Designing a Minibinder Against a DUF2190 Protein

Our target is a DUF2190 domain-containing protein from Enterobacterales, possibly just one domain of the full protein.

Target sequence: MNIPVLTTAHKVEAVVLPRQLVTHGTVTDEIVPAADGSKLIIGVTTIIGSAIGEAADVIRYGLAPVKYGADITAGQPLTADAEGRAVPAAAGNFYIGFAEYAGAEDDLGSVWIAPGQLAAAAAGG

The site spans strands and loops. It offers nonpolar side chains, including Ile47, Ile48, Ile59, Pro65 and Leu108, the aromatic Tyr101, and polar or charged groups such as Asn2, Arg19, Glu54, Asp106 and Asp107.

The binder is a 67-residue helical miniprotein, starting from: SKTPLEEFLEQLEQTDPEDALELLEEYEQNAHQFPPSEGSYGKQYNEFETKLEKLYQKLKKKQKEES

Here is the predicted structure of the unmutated complex.
Amino acid sequence: MNIPVLTTAHKVEAVVLPRQLVTHGTVTDEIVPAADGSKLIIGVTTIIGSAIGEAADVIRYGLAPVKYGADITAGQPLTADAEGRAVPAAAGNFYIGFAEYAGAEDDLGSVWIAPGQLAAAAAGG
Amino acid sequence: SKTPLEEFLEQLEQTDPEDALELLEEYEQNAHQFPPSEGSYGKQYNEFETKLEKLYQKLKKKQKEES
């Protein structure tokens, strides 16, 4: 499902792929592919990828198609793997949102974009 | 019978490179109701968008070479 409610354009500091999770780069308003759940994930790129020195459109809110990096069930909070694919978030991870559809690794899935962070695992009470 | 995605791919393959890029932009900007990614539909969309990605990169490279 692709229903982009808010899309913003950003210069890329590294090559971004289509349907890839992205995060803030080192310069204000610039982006890089997300590589894990240790930092805020700010959106998903469109079908049009970008080379360094170009701008990429990023879906910041809405329903976005995203490449899955693992088996996903609907409703799972999703974070990034090393290739910027959506995978189930673990405790303490930042997530981009929740899976709208189930799917398998390398499928084109969909995420309802609602950024947040999972709580760390609680100790004994 | 052909799915809407198969029809769109055939249209792209028959379209001049510059016009195909515009169709890809329209594809992205339209609020398409994609089937769920479960089962064969999810794989069909992934294969389709893989072909679109390859076509886009080929057209973008050709456009650079002509400028």

None of these binders has been made or tested, so all structures and binding effects are predictions. Each candidate is built on, and compared with, the best design so far, which we call the template. Edits always refer to the binder. The first template is the starting design, which has no reliably predicted position on the target.

How does E28A/E49H, in the binder's second and third helices, look for binding? Result: Poor; predicted binding deteriorates. Two acidic side chains give way to a methyl group and an imidazole ring. Neither design docks convincingly, so there are no contacts to explain the decline.

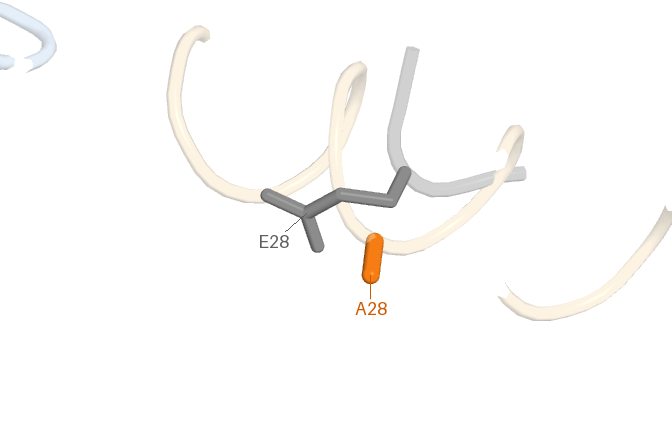
E28A, with no target residue near enough to draw; close-ups show old side chains in gray, new ones in orange and target residues in blue. Only one of the repeated predictions is pictured each time, with dashes for its possible hydrogen bonds; a bond that most other predictions lack is treated as absent in the text.

What does K43F/Y45W, both in the third helix, do to the strength of the complex? Result: Weakens it, in the prediction. Large aromatic rings can bury plenty of surface, but they need somewhere to fit. This pair leaves the binder's placement uncertain, and we cannot assign the loss to either ring.

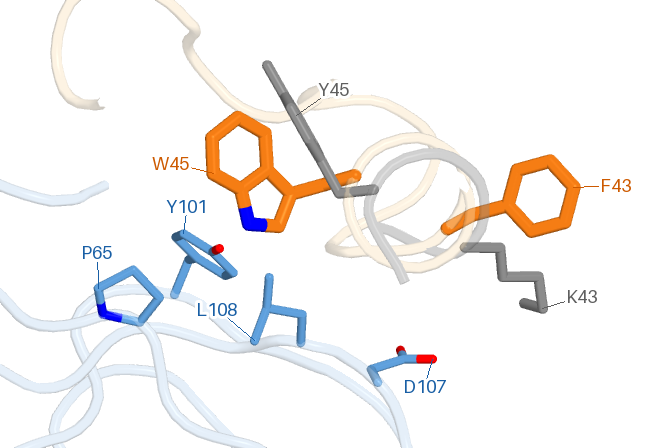
K43F/Y45W, shown with target Pro65, Tyr101, Asp107 and Leu108.

Could you say whether N30D/E49R is a favourable change? Result: No, it is predicted to be unfavourable. The second helix gains a negative charge, while position 49 in the third turns from negative to positive. Again there is no trustworthy interface from which to read a cause.

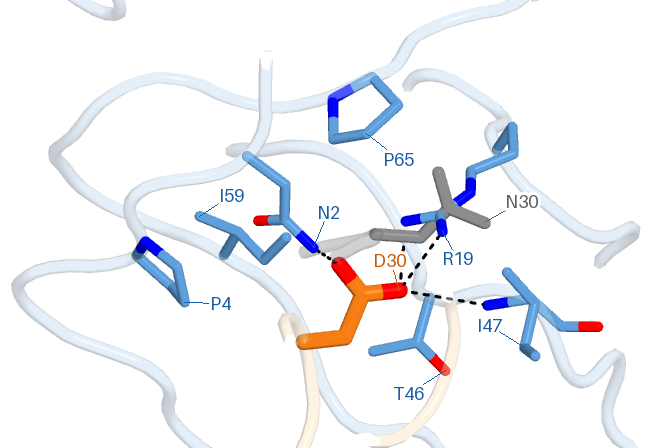
N30D, with target residues including Asn2, Arg19, Ile47 and Pro65.

Would the S40E/N46A variant bind less well than the template? Result: No, it is expected to bind about as well. Adding an acid to the loop between the second and third helices and trimming an amide from the third leaves the docking unresolved. We keep the template.

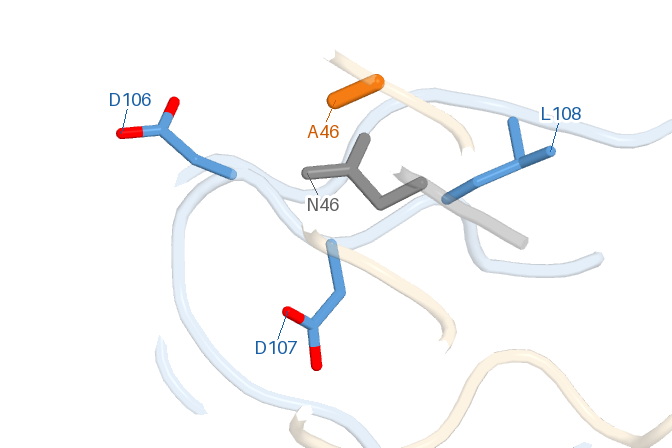
N46A, shown with target Asp106, Asp107 and Leu108.

How does E38L, in that same loop, look for binding? Result: Unremarkable, with predicted binding about unchanged. Replacing a charge with a hydrophobic side chain here is not enough to settle the binder on the target, and the edit is left behind.

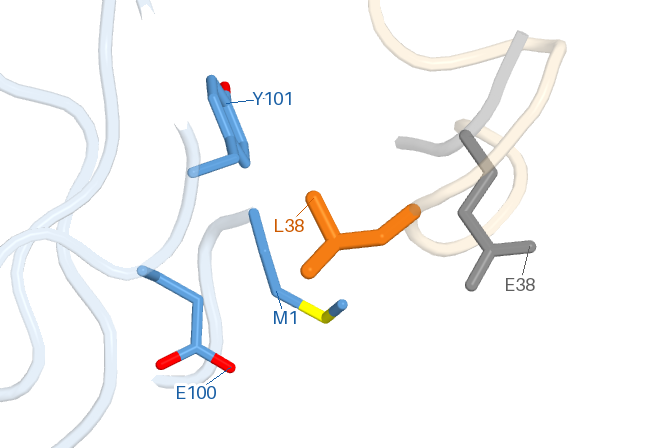
E38L, shown with target Met1, Glu100 and Tyr101.

What does E28R/E53D do to the strength of the complex? Result: Weakens the modelled complex. One edit reverses a charge in the second helix, and the other shortens an acid in the third. Both candidates that remove the binder's Glu28 have declined, but each has a second edit and neither gives a dependable structure.

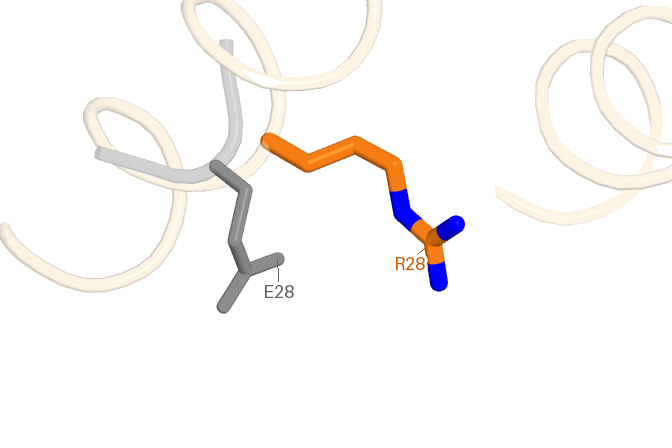
E28R, with no target residue close enough to appear.

Is A31I/H32R, two neighbours in the second helix, a favourable change? Result: Yes, predicted binding improves, and the binder now takes up a well-defined position. Its Ile31 rests against target Pro65. Its Arg32 lies along target Val5, Ile59 and Pro65 and hydrogen-bonds to Thr7.

Isoleucine offers more nonpolar surface than alanine, and arginine combines a long hydrocarbon stem with a hydrogen-bonding tip. Both plausibly suit a hydrophobic patch with a polar edge, though we cannot divide the credit. This candidate becomes the template.

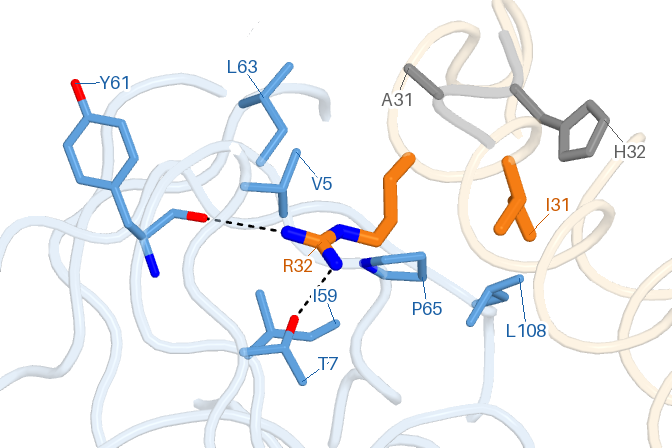
A31I/H32R, with target residues including Val5, Thr7, Ile59 and Pro65.

Would the L52I/K60E variant, edited twice in the third helix, bind less well than the template? Result: Yes, far less well by prediction, and the docking becomes uncertain again. In the template, the binder's Leu52 touches target Ile47, while its Lys60 has no consistent partner. Either the reshaped hydrophobic side chain or the reversed charge could be responsible.

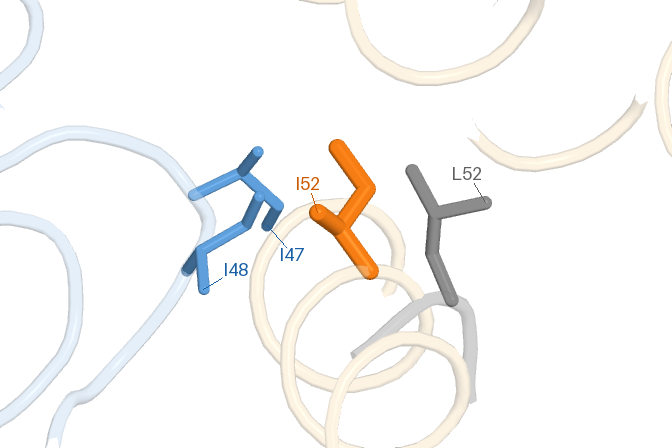
L52I, shown with target Ile47 and Ile48.

How does S37G/L52I look for binding? Result: Promising; predicted binding improves. The binder's Ile52 meets target Ile47 just as leucine did. In the loop, Ser37 had no lasting contact, whereas Gly37 grazes target Tyr101, and a hydrogen bond involving backbone appears between binder Lys43 and target Asp107. Glycine's flexibility may help the loop settle.

Since Ile52 is tolerated here, suspicion for the previous loss shifts toward K60E. Both S37G and L52I join the template.

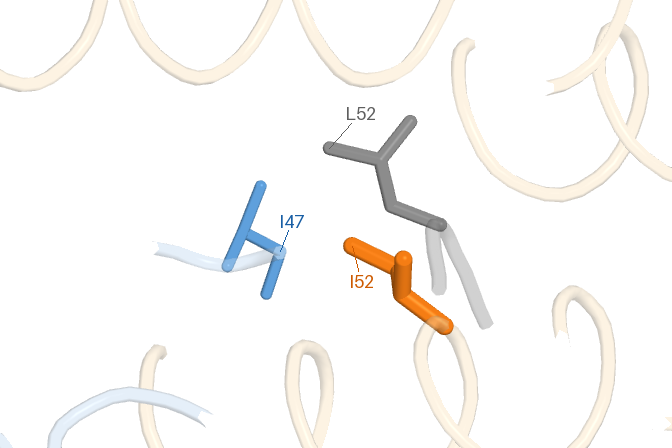
L52I, shown with target Ile47.

What does E49Y, in the third helix, do to the strength of the complex? Result: Greatly weakens it, in the prediction. The binder's Glu49 forms a salt bridge with target Arg19 and lies against Ile47; with tyrosine there, the binder has no reliable placement. Tyrosine is bulkier and uncharged, so losing the charge pair is a likely cause. The earlier declines with histidine and arginine at 49 fit this reading, though those came with other edits and no defined interface.

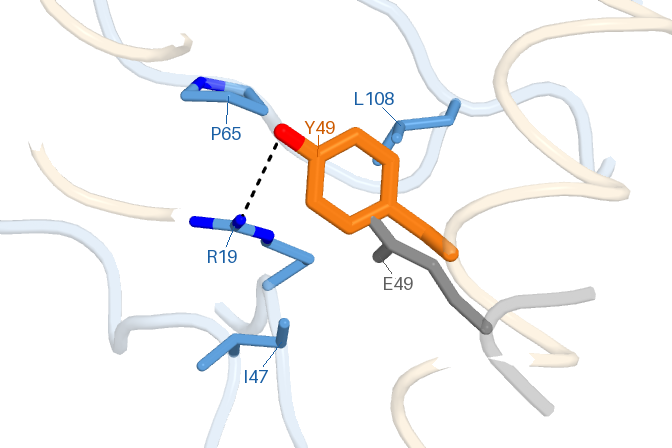
E49Y, shown with target Arg19, Ile47, Pro65 and Leu108.

Could you say whether P17F, in the second helix, is a favourable change? Result: Yes, it is computed to be favourable. Yet neither proline nor phenylalanine keeps a contact with the target, so the interface does not explain the gain. An effect on the binder's own helix or packing is possible. Phe17 enters the template.

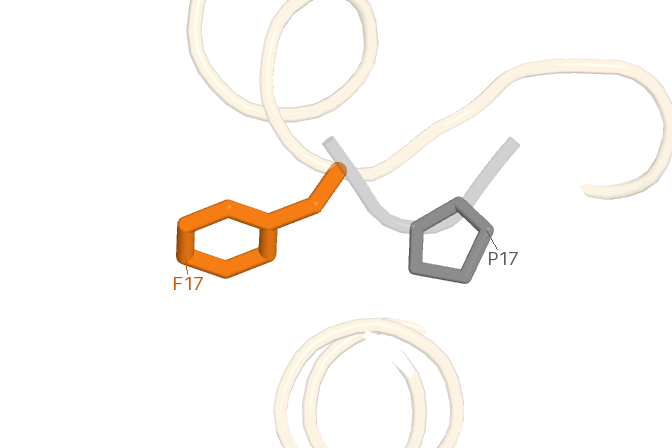
P17F, with no target residue within drawing distance.

Would the G37A variant bind less well than the template? Result: Yes, it is expected to bind less well. The light touch of the binder's Gly37 on target Tyr101 disappears, and although its Tyr41 gains contact with target Leu108 and Gly109, the design still declines. Even a methyl group restricts the backbone, so perhaps this loop needs a shape that glycine adopts more easily. Gly37 stays.

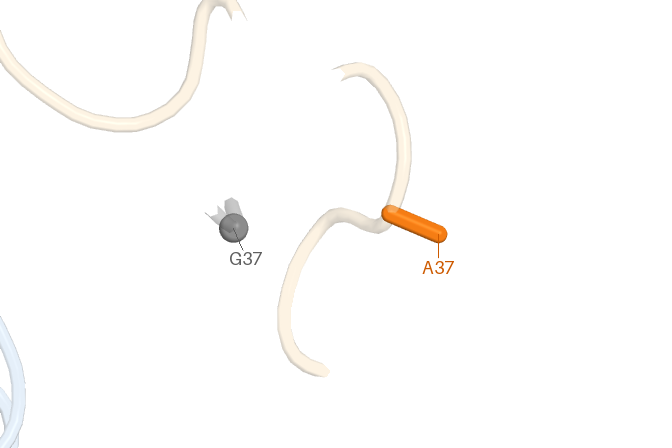
G37A, with no target residue near enough to show.

How does P36L/E38Q, both in the loop, look for binding? Result: Promising, with better predicted binding. The binder's Pro36 met only target Leu108, while Leu36 reaches both Leu108 and Tyr101. Meanwhile, Glu38's contact with Tyr101 is lost when it becomes glutamine. Leucine may be a better partner for that aromatic ring, although removing the charge could also help. We carry both edits forward.

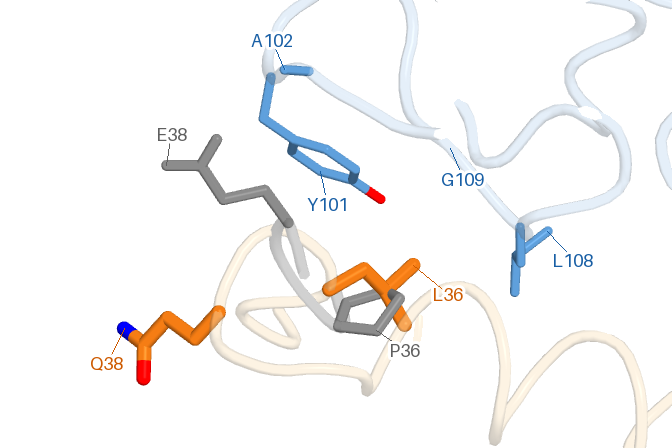
P36L/E38Q, shown with target Tyr101, Ala102, Leu108 and Gly109.

What does Y45H, in the third helix, do to the strength of the complex? Result: Weakens the predicted complex severely. The binder's Tyr45 lies against target Leu108, and so does His45, so a change of partner cannot account for it. The smaller, more polar ring may cover the leucine less effectively. Size alone may not be the answer, since the early candidate with tryptophan here also declined, albeit alongside K43F.

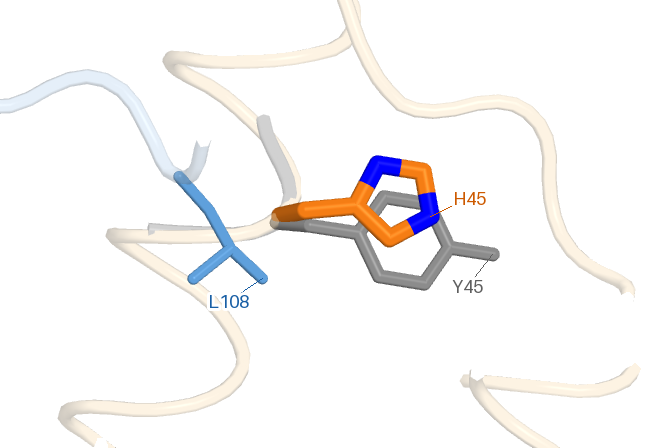
Y45H, shown with target Leu108.

Is Q33R/L36F, in the second helix and the loop, a favourable change? Result: No, it is modelled as unfavourable. The binder's Gln33 brushed target Ile3, whereas Arg33 finds no regular partner. Phe36 keeps target Leu108 and adds Pro65 and Gly109, but gives up Tyr101. Touching more residues need not mean a better fit; leaving Tyr101 may matter, though Q33R could share the blame.

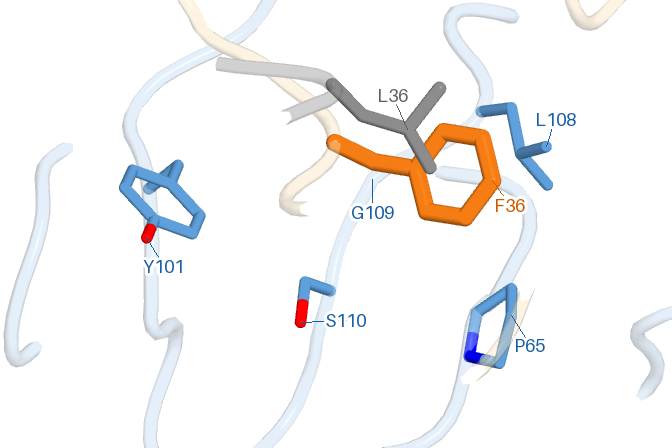
L36F, with target residues including Pro65, Tyr101, Leu108 and Gly109.

Would the Q29G/L36V variant bind less well than the template? Result: Yes, the prediction is much worse. Glycine removes the hydrogen bond from the binder's Gln29 to target Asn2, and may loosen the second helix. The shorter Val36 keeps target Leu108, meets Pro65 and makes a backbone hydrogen bond with Asn2, but leaves Tyr101, which binder Gln38 now touches.

Elsewhere, the binder's Arg32 loses target Ile59 and Pro65, and its Tyr45 loses Leu108. This wider disruption probably outweighs the new contacts, but we cannot trace it to one edit.

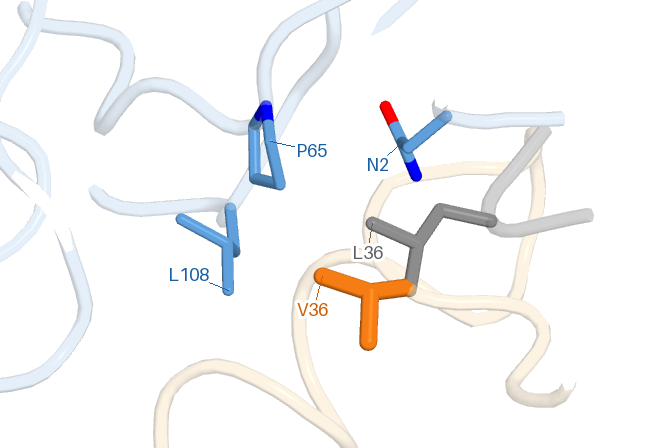
L36V, shown with target Asn2, Pro65 and Leu108.

How does I31L/G37L look for binding? Result: Very poor; predicted binding deteriorates sharply. In the template, the binder's Ile31 only skims target Arg19, Pro65 and Leu108, while Leu31 sits against Pro65 alone. Leu37 loses glycine's glancing contact with target Tyr101, and neighbouring Leu36 comes away from target Leu108. Together with G37A, this suggests that side chains at 37 disturb the loop, though I31L may contribute.

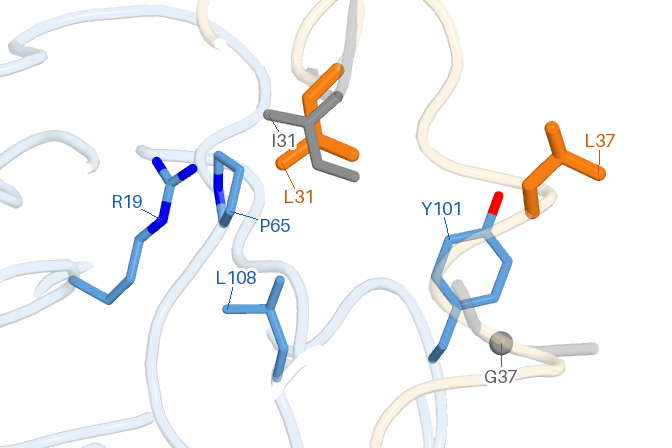
I31L/G37L, shown with target Arg19, Pro65, Tyr101 and Leu108.

What does R32F/Y56L, in the second and third helices, do to the strength of the complex? Result: Weakens it greatly, as modelled. The binder's Arg32 lay on target Ile59 and Pro65, whereas Phe32 meets Val5 and Leu63. Leu56 retains tyrosine's contact with target Ile48. Binder Ile31 and Leu36 gain contact with target Pro65, but binder Leu24 loses Ile48 and Tyr27 loses Ile47. The second helix appears to shift off that isoleucine pair, and either edit could be behind it.

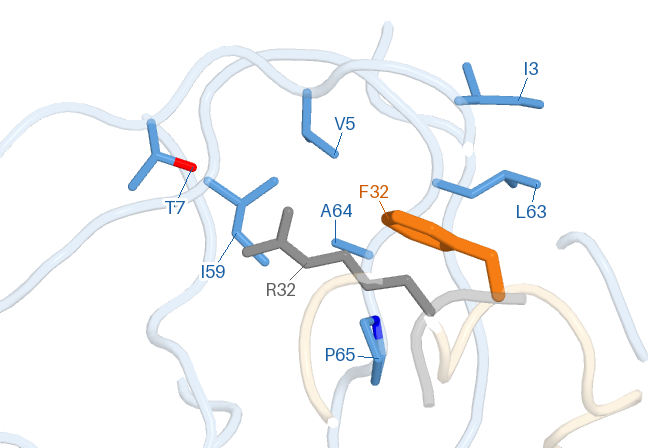
R32F, with target residues including Val5, Ile59, Leu63 and Pro65.

The best design overall is therefore the template reached with P36L/E38Q, carrying P17F/A31I/H32R/P36L/S37G/E38Q/L52I. It has a confidently modelled interface and is predicted to bind far better than the starting design.

Final sequence: SKTPLEEFLEQLEQTDFEDALELLEEYEQNIRQFPLGQGSYGKQYNEFETKIEKLYQKLKKKQKEES

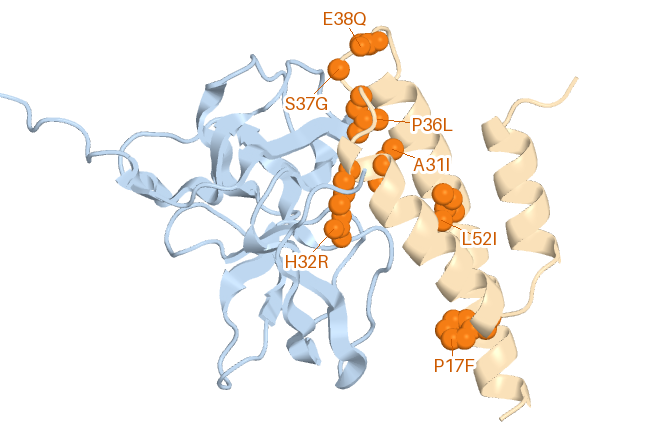
The whole final complex, with the target in pale blue, the binder in pale orange and side chains that differ from the start as orange spheres.

So what does this target want from a binder? The predictions favor covering its hydrophobic patches. Binder Leu24, Tyr27, Ile52 and Tyr56 cover the target's Ile47 and Ile48. Binder Leu36 spans target Tyr101 and Leu108, with Tyr45 also on Leu108. The long side chain of binder Arg32 lies across target Ile59 and Pro65, having arrived together with Ile31.

Around these patches, the predictions favor matched polar groups. Binder Glu28 and Glu49 both form salt bridges with target Arg19, and binder Lys60 pairs with target Glu54, which offers a belated rationale for the loss with L52I/K60E. Binder Gln29 hydrogen-bonds to target Asn2, while Glu28, Gly42 and Asn46 hydrogen-bond to the target backbone at Ile47, Leu108 and Asp106, respectively. Phe17 is favored too, without any steady target contact.

The clearest things to avoid, each shown by a single edit, are replacing the acid at 49 with tyrosine, exchanging Tyr45 for histidine, and giving Gly37 even a methyl group. Paired edits also caution against removing Gln29 or Arg32, reversing the charge at 28 or 60, and swapping Leu36 for a bulkier or shorter residue. Overall, the predictions favor well-fitted nonpolar side chains, acids facing Arg19 and a glycine in the loop beside Tyr101.